User: The target is a DUF2922 domain-containing protein from Bacillaceae.

Target sequence: MFTLELIFLNEEGSKVKVSVDDPRAGLTQVEMEGAMDTIIAANVFTSKGGNFVSKDSARIVERNVTEFEIA

Starting antibody Fv: VH: EVQLVESGAEVKKPGSSVKVSCKASGDIDTGAVISWVRQAPGQGLEWMGGILPVLRIINYAQKFQGRVTITADESTSTAYMELSSLRSEDTAVYYCARDKRFRTSSGRRRLSIDVWGQGTTVTVSS VL: QSALTQPASVSGSLGQSVTISCTGSSSFPIDRHPVSWYQQHPGKAPNLMIYDTKAASGVSNRFSGSKSGNTASLTISGLQAEDEADYYCSSTTREFSPVFGGGTKLTVL

Computed backbone of the complex, before any changes:
């Protein structure tokens, strides 16, 4: 399972994370930067420290789960 | 330049569904949102929902929540809007539209619709 | 019912100027949000004329936008017959959820 974690800076300068499940394979840096810019421009998210004002970083996280049966 | 071309007119019975396609041609902004806006005869413009295709982030107007489904197929540069449980009040022209970033006078970036499809007339009659 | 209030109609004579207003509400203020203006001729898709206060690409400088407080204005100078159309304002406060005004029919006399 893959999760795209987008890190923004809010008006107070604090980092805020937005998570996107199952991102498209092969996302480019240009596509990711453009989408983050659109998220800021749309004013989609807000935080206790205000609206998002700039991009900080992005990462893709893979989570693997192995379940064990417990009797 | 960008063009949005929608599928042809539809005549539907009440209770059925309609799926309208919107194919983008030209250099579409990878961060742009595709929105769907309808206009009933003699009425104003009504936003139904939109999708940021790059990340598959979708937002629906509350009025249409549960009846509308918006999707995109990036391999064909096509967005889709499906409206279910049709009623006569759903008779309208359905537009797809590109919503992209522009710089405001304050220097911030905001979205505005700059390109519209030609519209798809959907008539719901018994 | 629209959160952005426009007059239902305005009229002006050829060569004159007209102004179309768009006012937000307490539940949908526009004083700190950009307002866009769209022109729509009968049977046609809307066309972007103004975003914020700036004319869109290819739009005549006879069209200008302004905003003061919670009211945005579209001004059309040197009225021509082809300016006769419906005009809609639009704004958004969050998400990609634009809200449209109810529209103003411009009649050119």
């Amino acid at each position: 399972m893959f999760t795209l974690e987008l890190i923004f800076l809010n008006e107070e300068g604090s980092k805020v994370k937005v998570s996107v499940d199952d991102p498209r394979a092969g996302l480019t840096q240009v596509e990711m930067e453009g989408a983050m810019d659109t998220i800021i421009a749309a004013n989609v998210f807000t935080s206790k420290g205000g609206n998002f004002v700039s991009k900080d970083s992005a990462r893709i996280v893979e989570r693997n789960v192995t379940e064990f049966e417990i009797a | 330049e960008v063009q949005l071309v929608e599928s042809g007119a539809e005549v539907k019975k009440p209770g059925s569904s309609v799926k309208v396609s919107c194919k983008a041609s030209g250099d579409i902004d990878t961060g742009a949102v595709i929105s769907w806006v309808r206009q009933a005869p003699g009425q104003g413009l009504e936003w139904m929902g939109g999708i940021l295709p790059v990340l598959r982030i979708i937002n629906y107007a509350q009025k249409f929540q549960g009846r509308v489904t918006i999707t995109a197929d990036e391999s064909t540069s096509t967005a889709y809007m499906e409206l279910s449980s049709l009623r006569s009040e759903d008779t309208a022209v359905y537009y797809c539209a590109r919503d992209k970033r522009f710089r405001t006078s304050s220097g911030r970036r905001r979205l505005s619709i700059d390109v519209w499809g030609q519209g798809t007339t959907v008539t719901v009659s018994s | 019912q629209s959160a952005l209030t426009q007059p239902a109609s305005v009229s002006g004579s050829l060569g004159q100027s007209v102004t179309i207003s768009c006012t937000g509400s307490s539940s949908f203020p526009i004083d700190r949000h950009p307002v866009s203006w769209y022109q729509q001729h009968p049977g046609k898709a809307p066309n972007l004329m103004i975003y914020d206060t700036k004319a869109a690409s290819g739009v005549s400088n006879r069209f200008s936008g302004s905003k003061s407080g919670n009211t945005a204005s579209l001004t059309i100078s040197g009225l021509q017959a082809e300016d006769e159309a419906d005009y809609y304002c639009s704004s958004t406060t969050r998400e990609f959820s634009p809200v449209f005004g109810g529209g103003t029919k411009l009649t050119v006399l």

Model: Every structure and outcome here is a computed prediction, not a measurement.

User: Numbering each chain sequentially, with H: and L: for the antibody's heavy and light chains and no prefix for the target, what do H:V54I and H:R109L do?

Model: H:Val54 in CDR-H2 rests against Glu31 and Ala35 on a target helix, while H:Arg109 in CDR-H3 only grazes Asp37 and Ala41. The pair is predicted to be helpful, and this candidate becomes the current lead.

H:Ile54 now meets Leu27 and Glu31, and H:Leu109 settles against Asp37 and Ala41. Neighbouring CDR-H2 residues gain contacts with Val20, Asp21 and Ile39, although H:Arg101 loses Ala41 and H:Leu111 loses Thr38. Better nonpolar fit is a likely reason, but neither substitution can be credited alone.

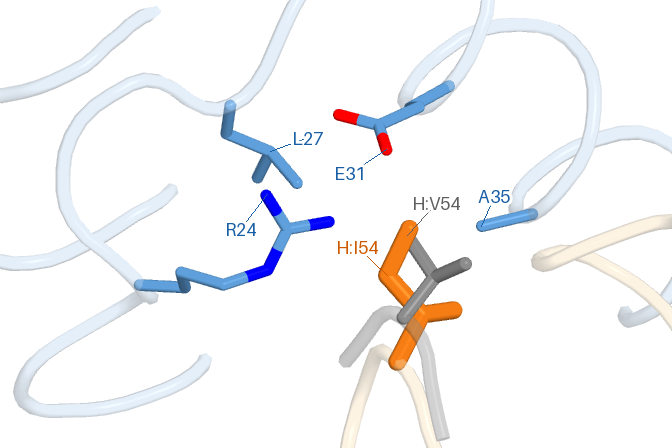
H:V54I beside Leu27, Glu31 and Ala35, with the old side chain gray, the new one orange and target residues blue. Each close-up shows one of several predicted models, with close polar atoms joined by dashes; the discussion ignores those that don't recur across predictions.

User: What about H:L55Y with L:R94S?

Model: H:Leu55 in CDR-H2 lies against Val20 and Ala35, and L:Arg94 in CDR-L3 hydrogen-bonds to Asn51. This combination is predicted to be very harmful, so it is dropped.

No reliable pose emerges, leaving the new contacts unknown. Tyrosine may be too bulky and polar for the leucine's hydrophobic niche, though removing the arginine could also contribute.

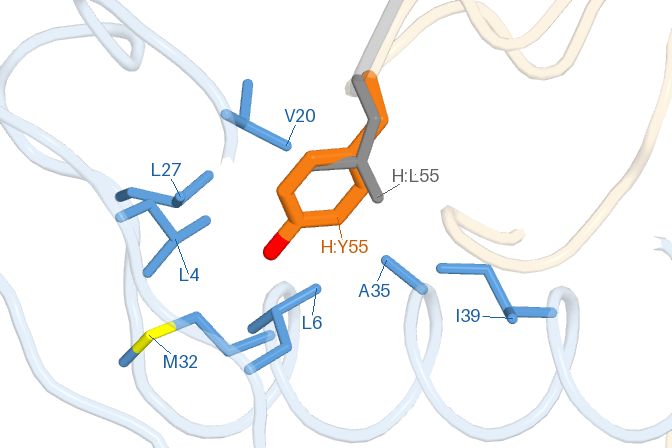
H:L55Y overlaid on the earlier design's pose, among Leu6, Val20, Ala35 and Ile39.

User: How do H:I54R and H:L111Y fare?

Model: H:Ile54 touches Leu27 and Glu31, and H:Leu111 in CDR-H3 covers Ala41 and Ala42. Replacing both is predicted to be severely harmful, and the current lead stays.

The complex cannot be modelled with confidence. Both substitutions put larger, more polar groups where aliphatic side chains sit close to the target, which plausibly spoils the fit.

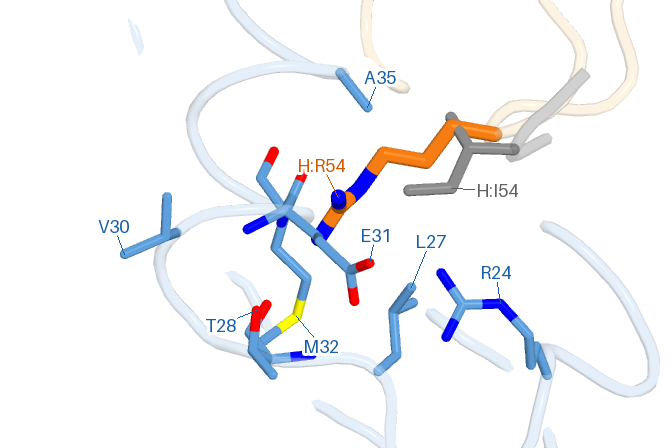
H:I54R placed on the earlier design's pose, near Arg24, Leu27, Glu31 and Ala35.

User: And H:R101G with L:T93I?

Model: H:Arg101 in CDR-H3 lies along Gly34, Asp37 and Thr38, hydrogen-bonding to Thr38 and the Gly34 backbone. The backbone of L:Thr93 in CDR-L3 bonds to Asn43. The change is predicted to be harmless but brings no gain, so it is not kept.

H:Gly101 bonds to Thr38 through its backbone, while L:Ile93 has no lasting contact. New packing elsewhere on Ala35, Ile40 and Phe45 may offset the losses, which include other contacts with Thr38 and Leu27.

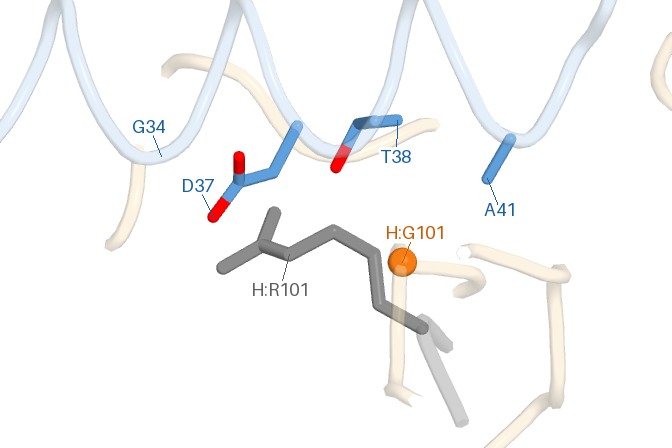
H:R101G with Gly34, Asp37, Thr38 and Ala41.

User: What happens with L:R94Y and L:E95R?

Model: In the current lead's CDR-L3, L:Arg94 bonds to Asn51 and L:Glu95 just brushes Ala42 and Asn43. These substitutions are predicted to be neutral and are left behind.

L:Tyr94 skims Ala42 and Asn43, while L:Arg95 touches Val44 and forms a backbone-to-backbone hydrogen bond with Ala42. Tolerance of the reversed charge suggests that L:Glu95 has no essential electrostatic role.

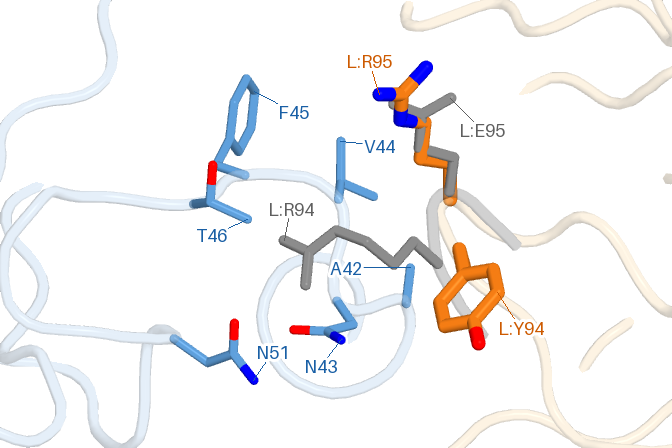
L:R94Y and L:E95R near Ala42, Asn43, Val44 and Asn51.

User: What does H:G31A do by itself?

Model: H:Gly31 in CDR-H1 makes a backbone hydrogen bond to Thr38. Alanine is predicted to be helpful and joins the current lead.

It keeps that bond and adds packing against Gly34 and Ala35. Those small helix residues probably leave room for a methyl group, and alanine may also steady the loop. H:Thr30 gains a hydrogen bond to Glu31, while H:Arg101 loses its bond to Gly34.

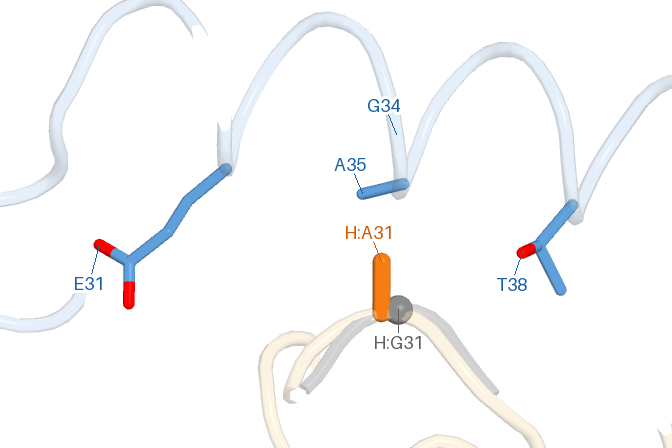
H:G31A beside Glu31, Gly34, Ala35 and Thr38.

User: How about H:T30R with H:I54N?

Model: H:Thr30 in CDR-H1 has that bond to Glu31, and H:Ile54 sits against Leu27 and Glu31. The candidate is set aside because the pair is predicted to be strongly harmful.

H:Arg30 hardly reaches Glu31 despite their opposite charges. H:Asn54 bonds to the Glu31 backbone but gives up the packing, and its neighbours lose Val20 and Asp21. One new hydrogen bond seems a poor trade for a well-seated CDR-H2.

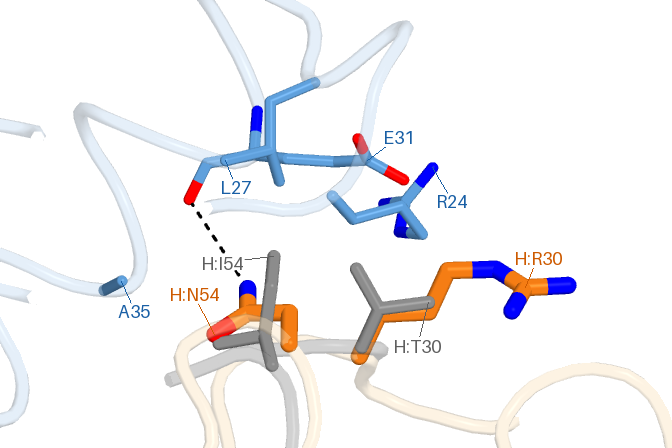
H:I54N and H:T30R with Arg24, Leu27, Glu31 and Ala35.

User: What comes of H:R108Y and L:R94W?

Model: H:Arg108 in CDR-H3 forms a salt bridge with Glu11, and L:Arg94 now lightly touches Ala42, Asn43, Thr46 and Asn51. The two aromatics are predicted to be harmful and are not adopted.

H:Tyr108 hydrogen-bonds to Glu11, L:Trp94 leans on Asn43, and H:Arg101 loses its packing on Gly34. Giving up the charge pair may cost more than the tryptophan returns, though the effects cannot be separated.

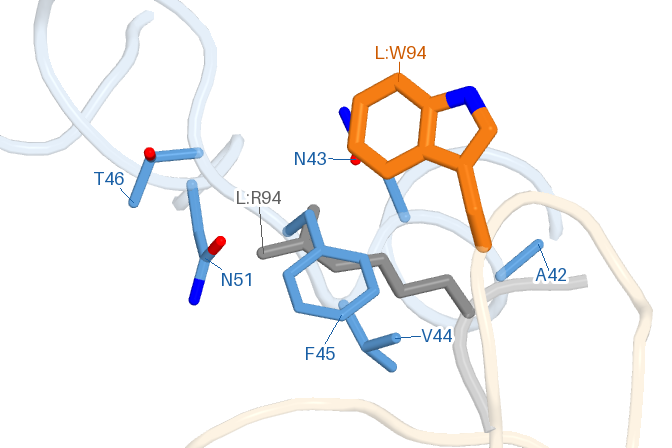
L:R94W beside Ala42, Asn43, Thr46 and Asn51.

User: And H:L111R alone?

Model: H:Leu111 covers Ala41 and Ala42 at the end of the helix. Arginine here is predicted to be harmful, so leucine stays.

It touches the same two alanines, so the contacts do not explain the result. One possibility is the cost of stripping water from a charged group beside a nonpolar patch.

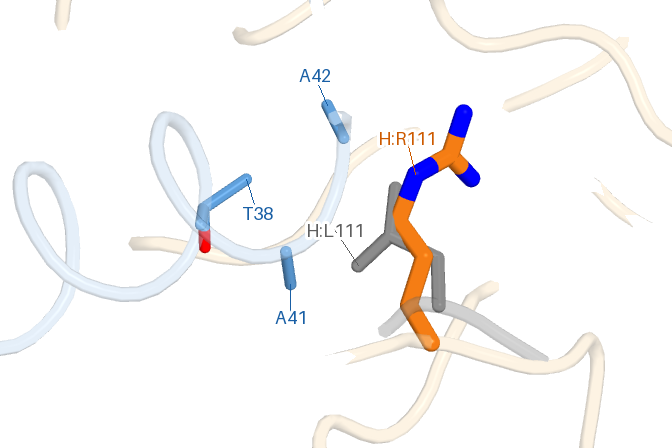
H:L111R with Thr38, Ala41 and Ala42.

User: What do H:R110E and L:S97R do?

Model: H:Arg110 in CDR-H3 grazes Ile40 and Ala41, and L:Ser97 in CDR-L3 has no stable target contact. Together the substitutions are predicted to be helpful, and both enter the current lead.

H:Glu110 only brushes Ala41 and L:Arg97 finds no steady partner on the target, but H:Leu111 regains Thr38. Direct contacts explain little, and the altered charges may act by repositioning the loops.

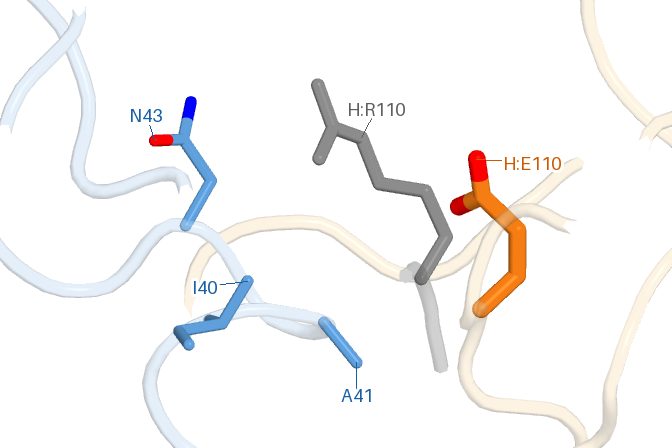
H:R110E near Ile40, Ala41 and Asn43.

User: How does H:A31T with H:L52M compare?

Model: H:Ala31 fits against Gly34 and Ala35 and bonds to Thr38, which H:Leu52 in CDR-H2 also touches. This pairing is predicted to be harmful and is discarded.

Both new residues keep those contacts, with H:Thr31 adding Glu31 and H:Met52 adding Ile39. However, H:Leu55 loses Leu6 and Ile39, which it reaches in the current lead. The new side chains may nudge it out of its niche.

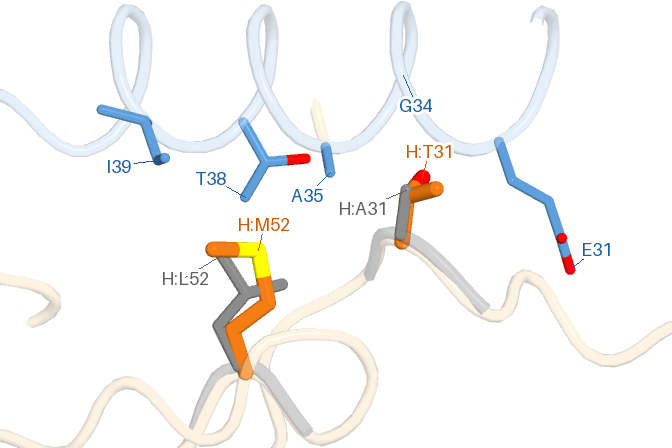
H:A31T and H:L52M with Glu31, Gly34, Ala35, Thr38 and Ile39.

User: What about L:R32Y and L:E95G?

Model: L:Arg32 in CDR-L1 makes no consistent contact, while L:Glu95 bonds backbone to backbone with Ala42. The substitutions are predicted to be harmless, without displacing the current lead.

L:Tyr32 is likewise unengaged, and L:Gly95 keeps the bond, which needs no side chain. L:Arg94 gains hydrogen bonds to Asn43, Phe45 and Asn51, perhaps balanced by H:Leu111 losing Thr38.

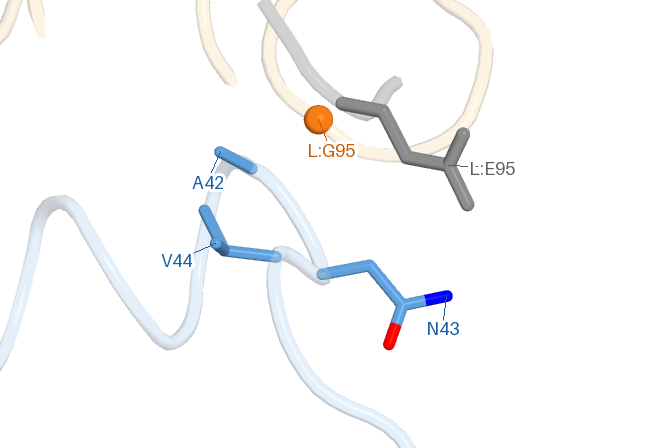
L:E95G beside Ala42, Asn43 and Val44.

User: What follows from H:L109M and H:E110P?

Model: H:Leu109 rests on Asp37 and Ala41, and H:Glu110 skims Ala41. Changing them this way is predicted to be very harmful, so both remain.

H:Met109 and H:Pro110 merely graze Ala41. Despite some new packing elsewhere, H:Thr30 loses its Glu31 bond and H:Leu55 loses Leu6 and Ile39. Proline may distort CDR-H3, or flexible methionine may sit less snugly than leucine.

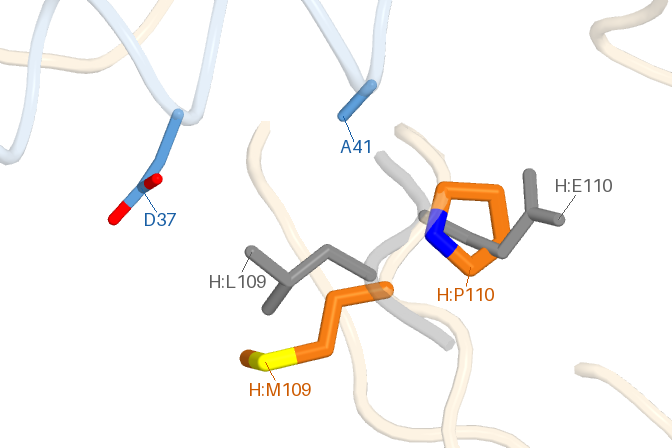
H:L109M and H:E110P with Asp37 and Ala41.

User: And H:I54R combined with H:R101G?

Model: H:Ile54 contacts Leu27 and Glu31, while H:Arg101 runs along Gly34, Asp37 and Thr38, bonding to the threonine. The combination is predicted to be severely harmful, and the current lead holds.

There is no trustworthy pose to inspect. Since H:R101G is tolerated in another pairing and both candidates with H:I54R fare badly, suspicion falls on H:Arg54, although it is never tested alone.

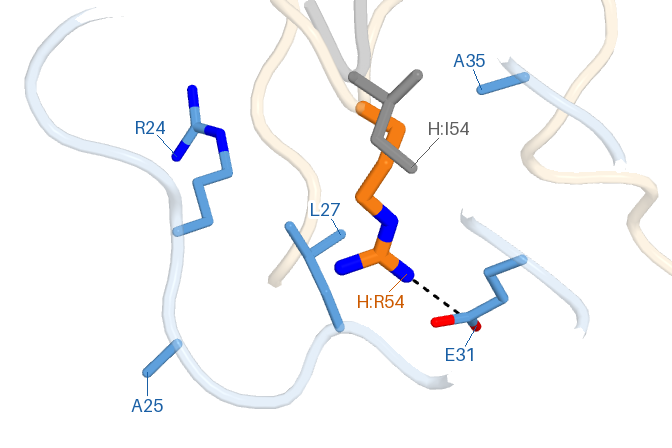
H:I54R near Arg24, Leu27, Glu31 and Ala35.

User: How do H:L52I and H:R56E turn out?

Model: H:Leu52 touches Thr38, and H:Arg56 in CDR-H2 hydrogen-bonds to the backbones of Asp21 and Asp22. This pair is predicted to be strongly harmful and is not retained.

H:Ile52 still meets Thr38, but H:Glu56 has no stable contact. H:Leu55 also loses Leu6 and Val20, and H:Thr30 its Glu31 bond. Glutamate cannot donate arginine's hydrogen bonds and may be repelled by the aspartates, making it the likelier cause.

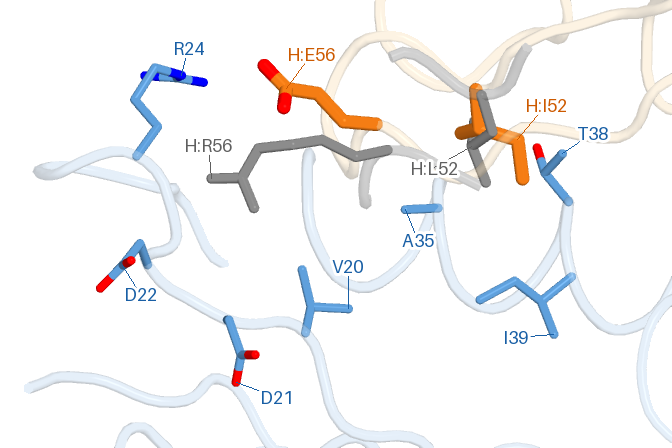
H:L52I and H:R56E with Val20, Asp21, Asp22 and Thr38.

User: What about L:D31G with L:E95G?

Model: L:Asp31 in CDR-L1 has no persistent contact, and L:Glu95 has its backbone bond to Ala42. The two glycines are predicted to be neutral, leaving the current lead unchanged.

L:Gly31 stays unengaged and L:Gly95 preserves the bond. L:Arg94 gains bonds to the Asn43 and Phe45 backbones and H:Ile54 reaches Ala35, while H:Leu111 loses Thr38. Again the glutamate side chain looks dispensable.

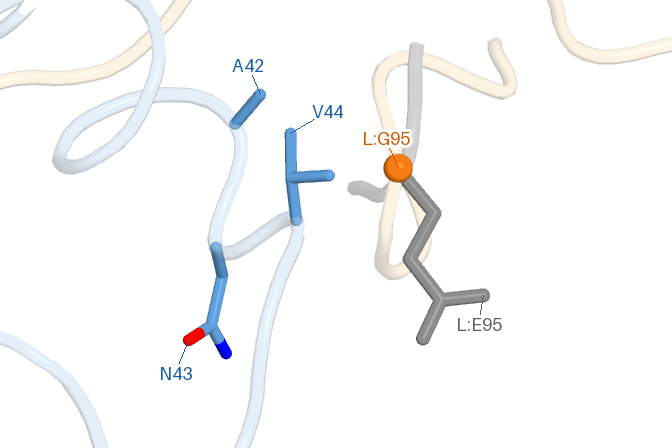
L:E95G with Ala42, Asn43 and Val44.

User: Which design is best overall, and what does this target want?

Model: The best carries H:G31A, H:V54I, H:R109L, H:R110E and L:S97R. It is predicted to be far better than the start, with a confidently modelled interface.

Final design: VH: EVQLVESGAEVKKPGSSVKVSCKASGDIDTAAVISWVRQAPGQGLEWMGGILPILRIINYAQKFQGRVTITADESTSTAYMELSSLRSEDTAVYYCARDKRFRTSSGRLELSIDVWGQGTTVTVSS VL: QSALTQPASVSGSLGQSVTISCTGSSSFPIDRHPVSWYQQHPGKAPNLMIYDTKAASGVSNRFSGSKSGNTASLTISGLQAEDEADYYCSSTTREFRPVFGGGTKLTVL

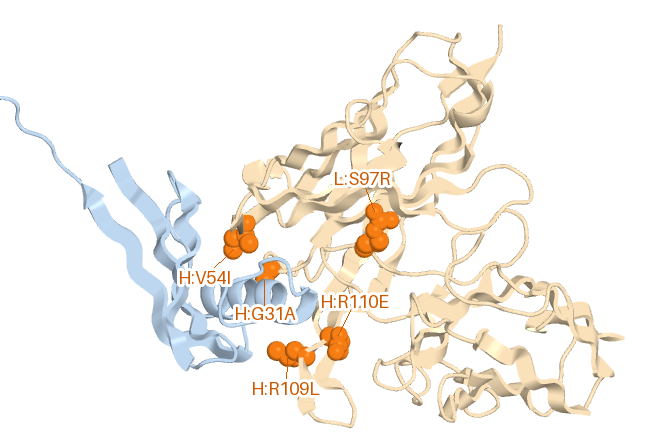
The final complex, with the target pale blue, the binder pale orange and side chains that differ from the start as orange spheres.

The predictions favor a heavy chain that covers the target helix and adjoining nonpolar surface with aliphatic side chains. That means small H:Ala31 against Gly34 and Ala35, H:Leu52 on Thr38, H:Ile54 on Leu27 and Glu31, and H:Leu55 among Leu6, Val20, Ala35 and Ile39. H:Ile57 adds Ile39 and Phe45, while H:Leu109 and H:Leu111 flank Ala41.

Around this core they favor polar anchors: H:Thr30 to Glu31, H:Arg56 to the Asp21 and Asp22 backbones, and the unvaried framework salt bridge from H:Glu74 to Arg24. CDR-L3 contributes L:Phe96 against Ala42 and Val44, plus a backbone bond from L:Glu95 that other residues can also supply.

They argue against arginine in place of H:Leu111. With less certainty, because the substitutions come in pairs, they also disfavor polar replacements for H:Ile54, tyrosine for H:Leu55, an acid for H:Arg56, more bulk at H:Ala31 and proline for H:Glu110.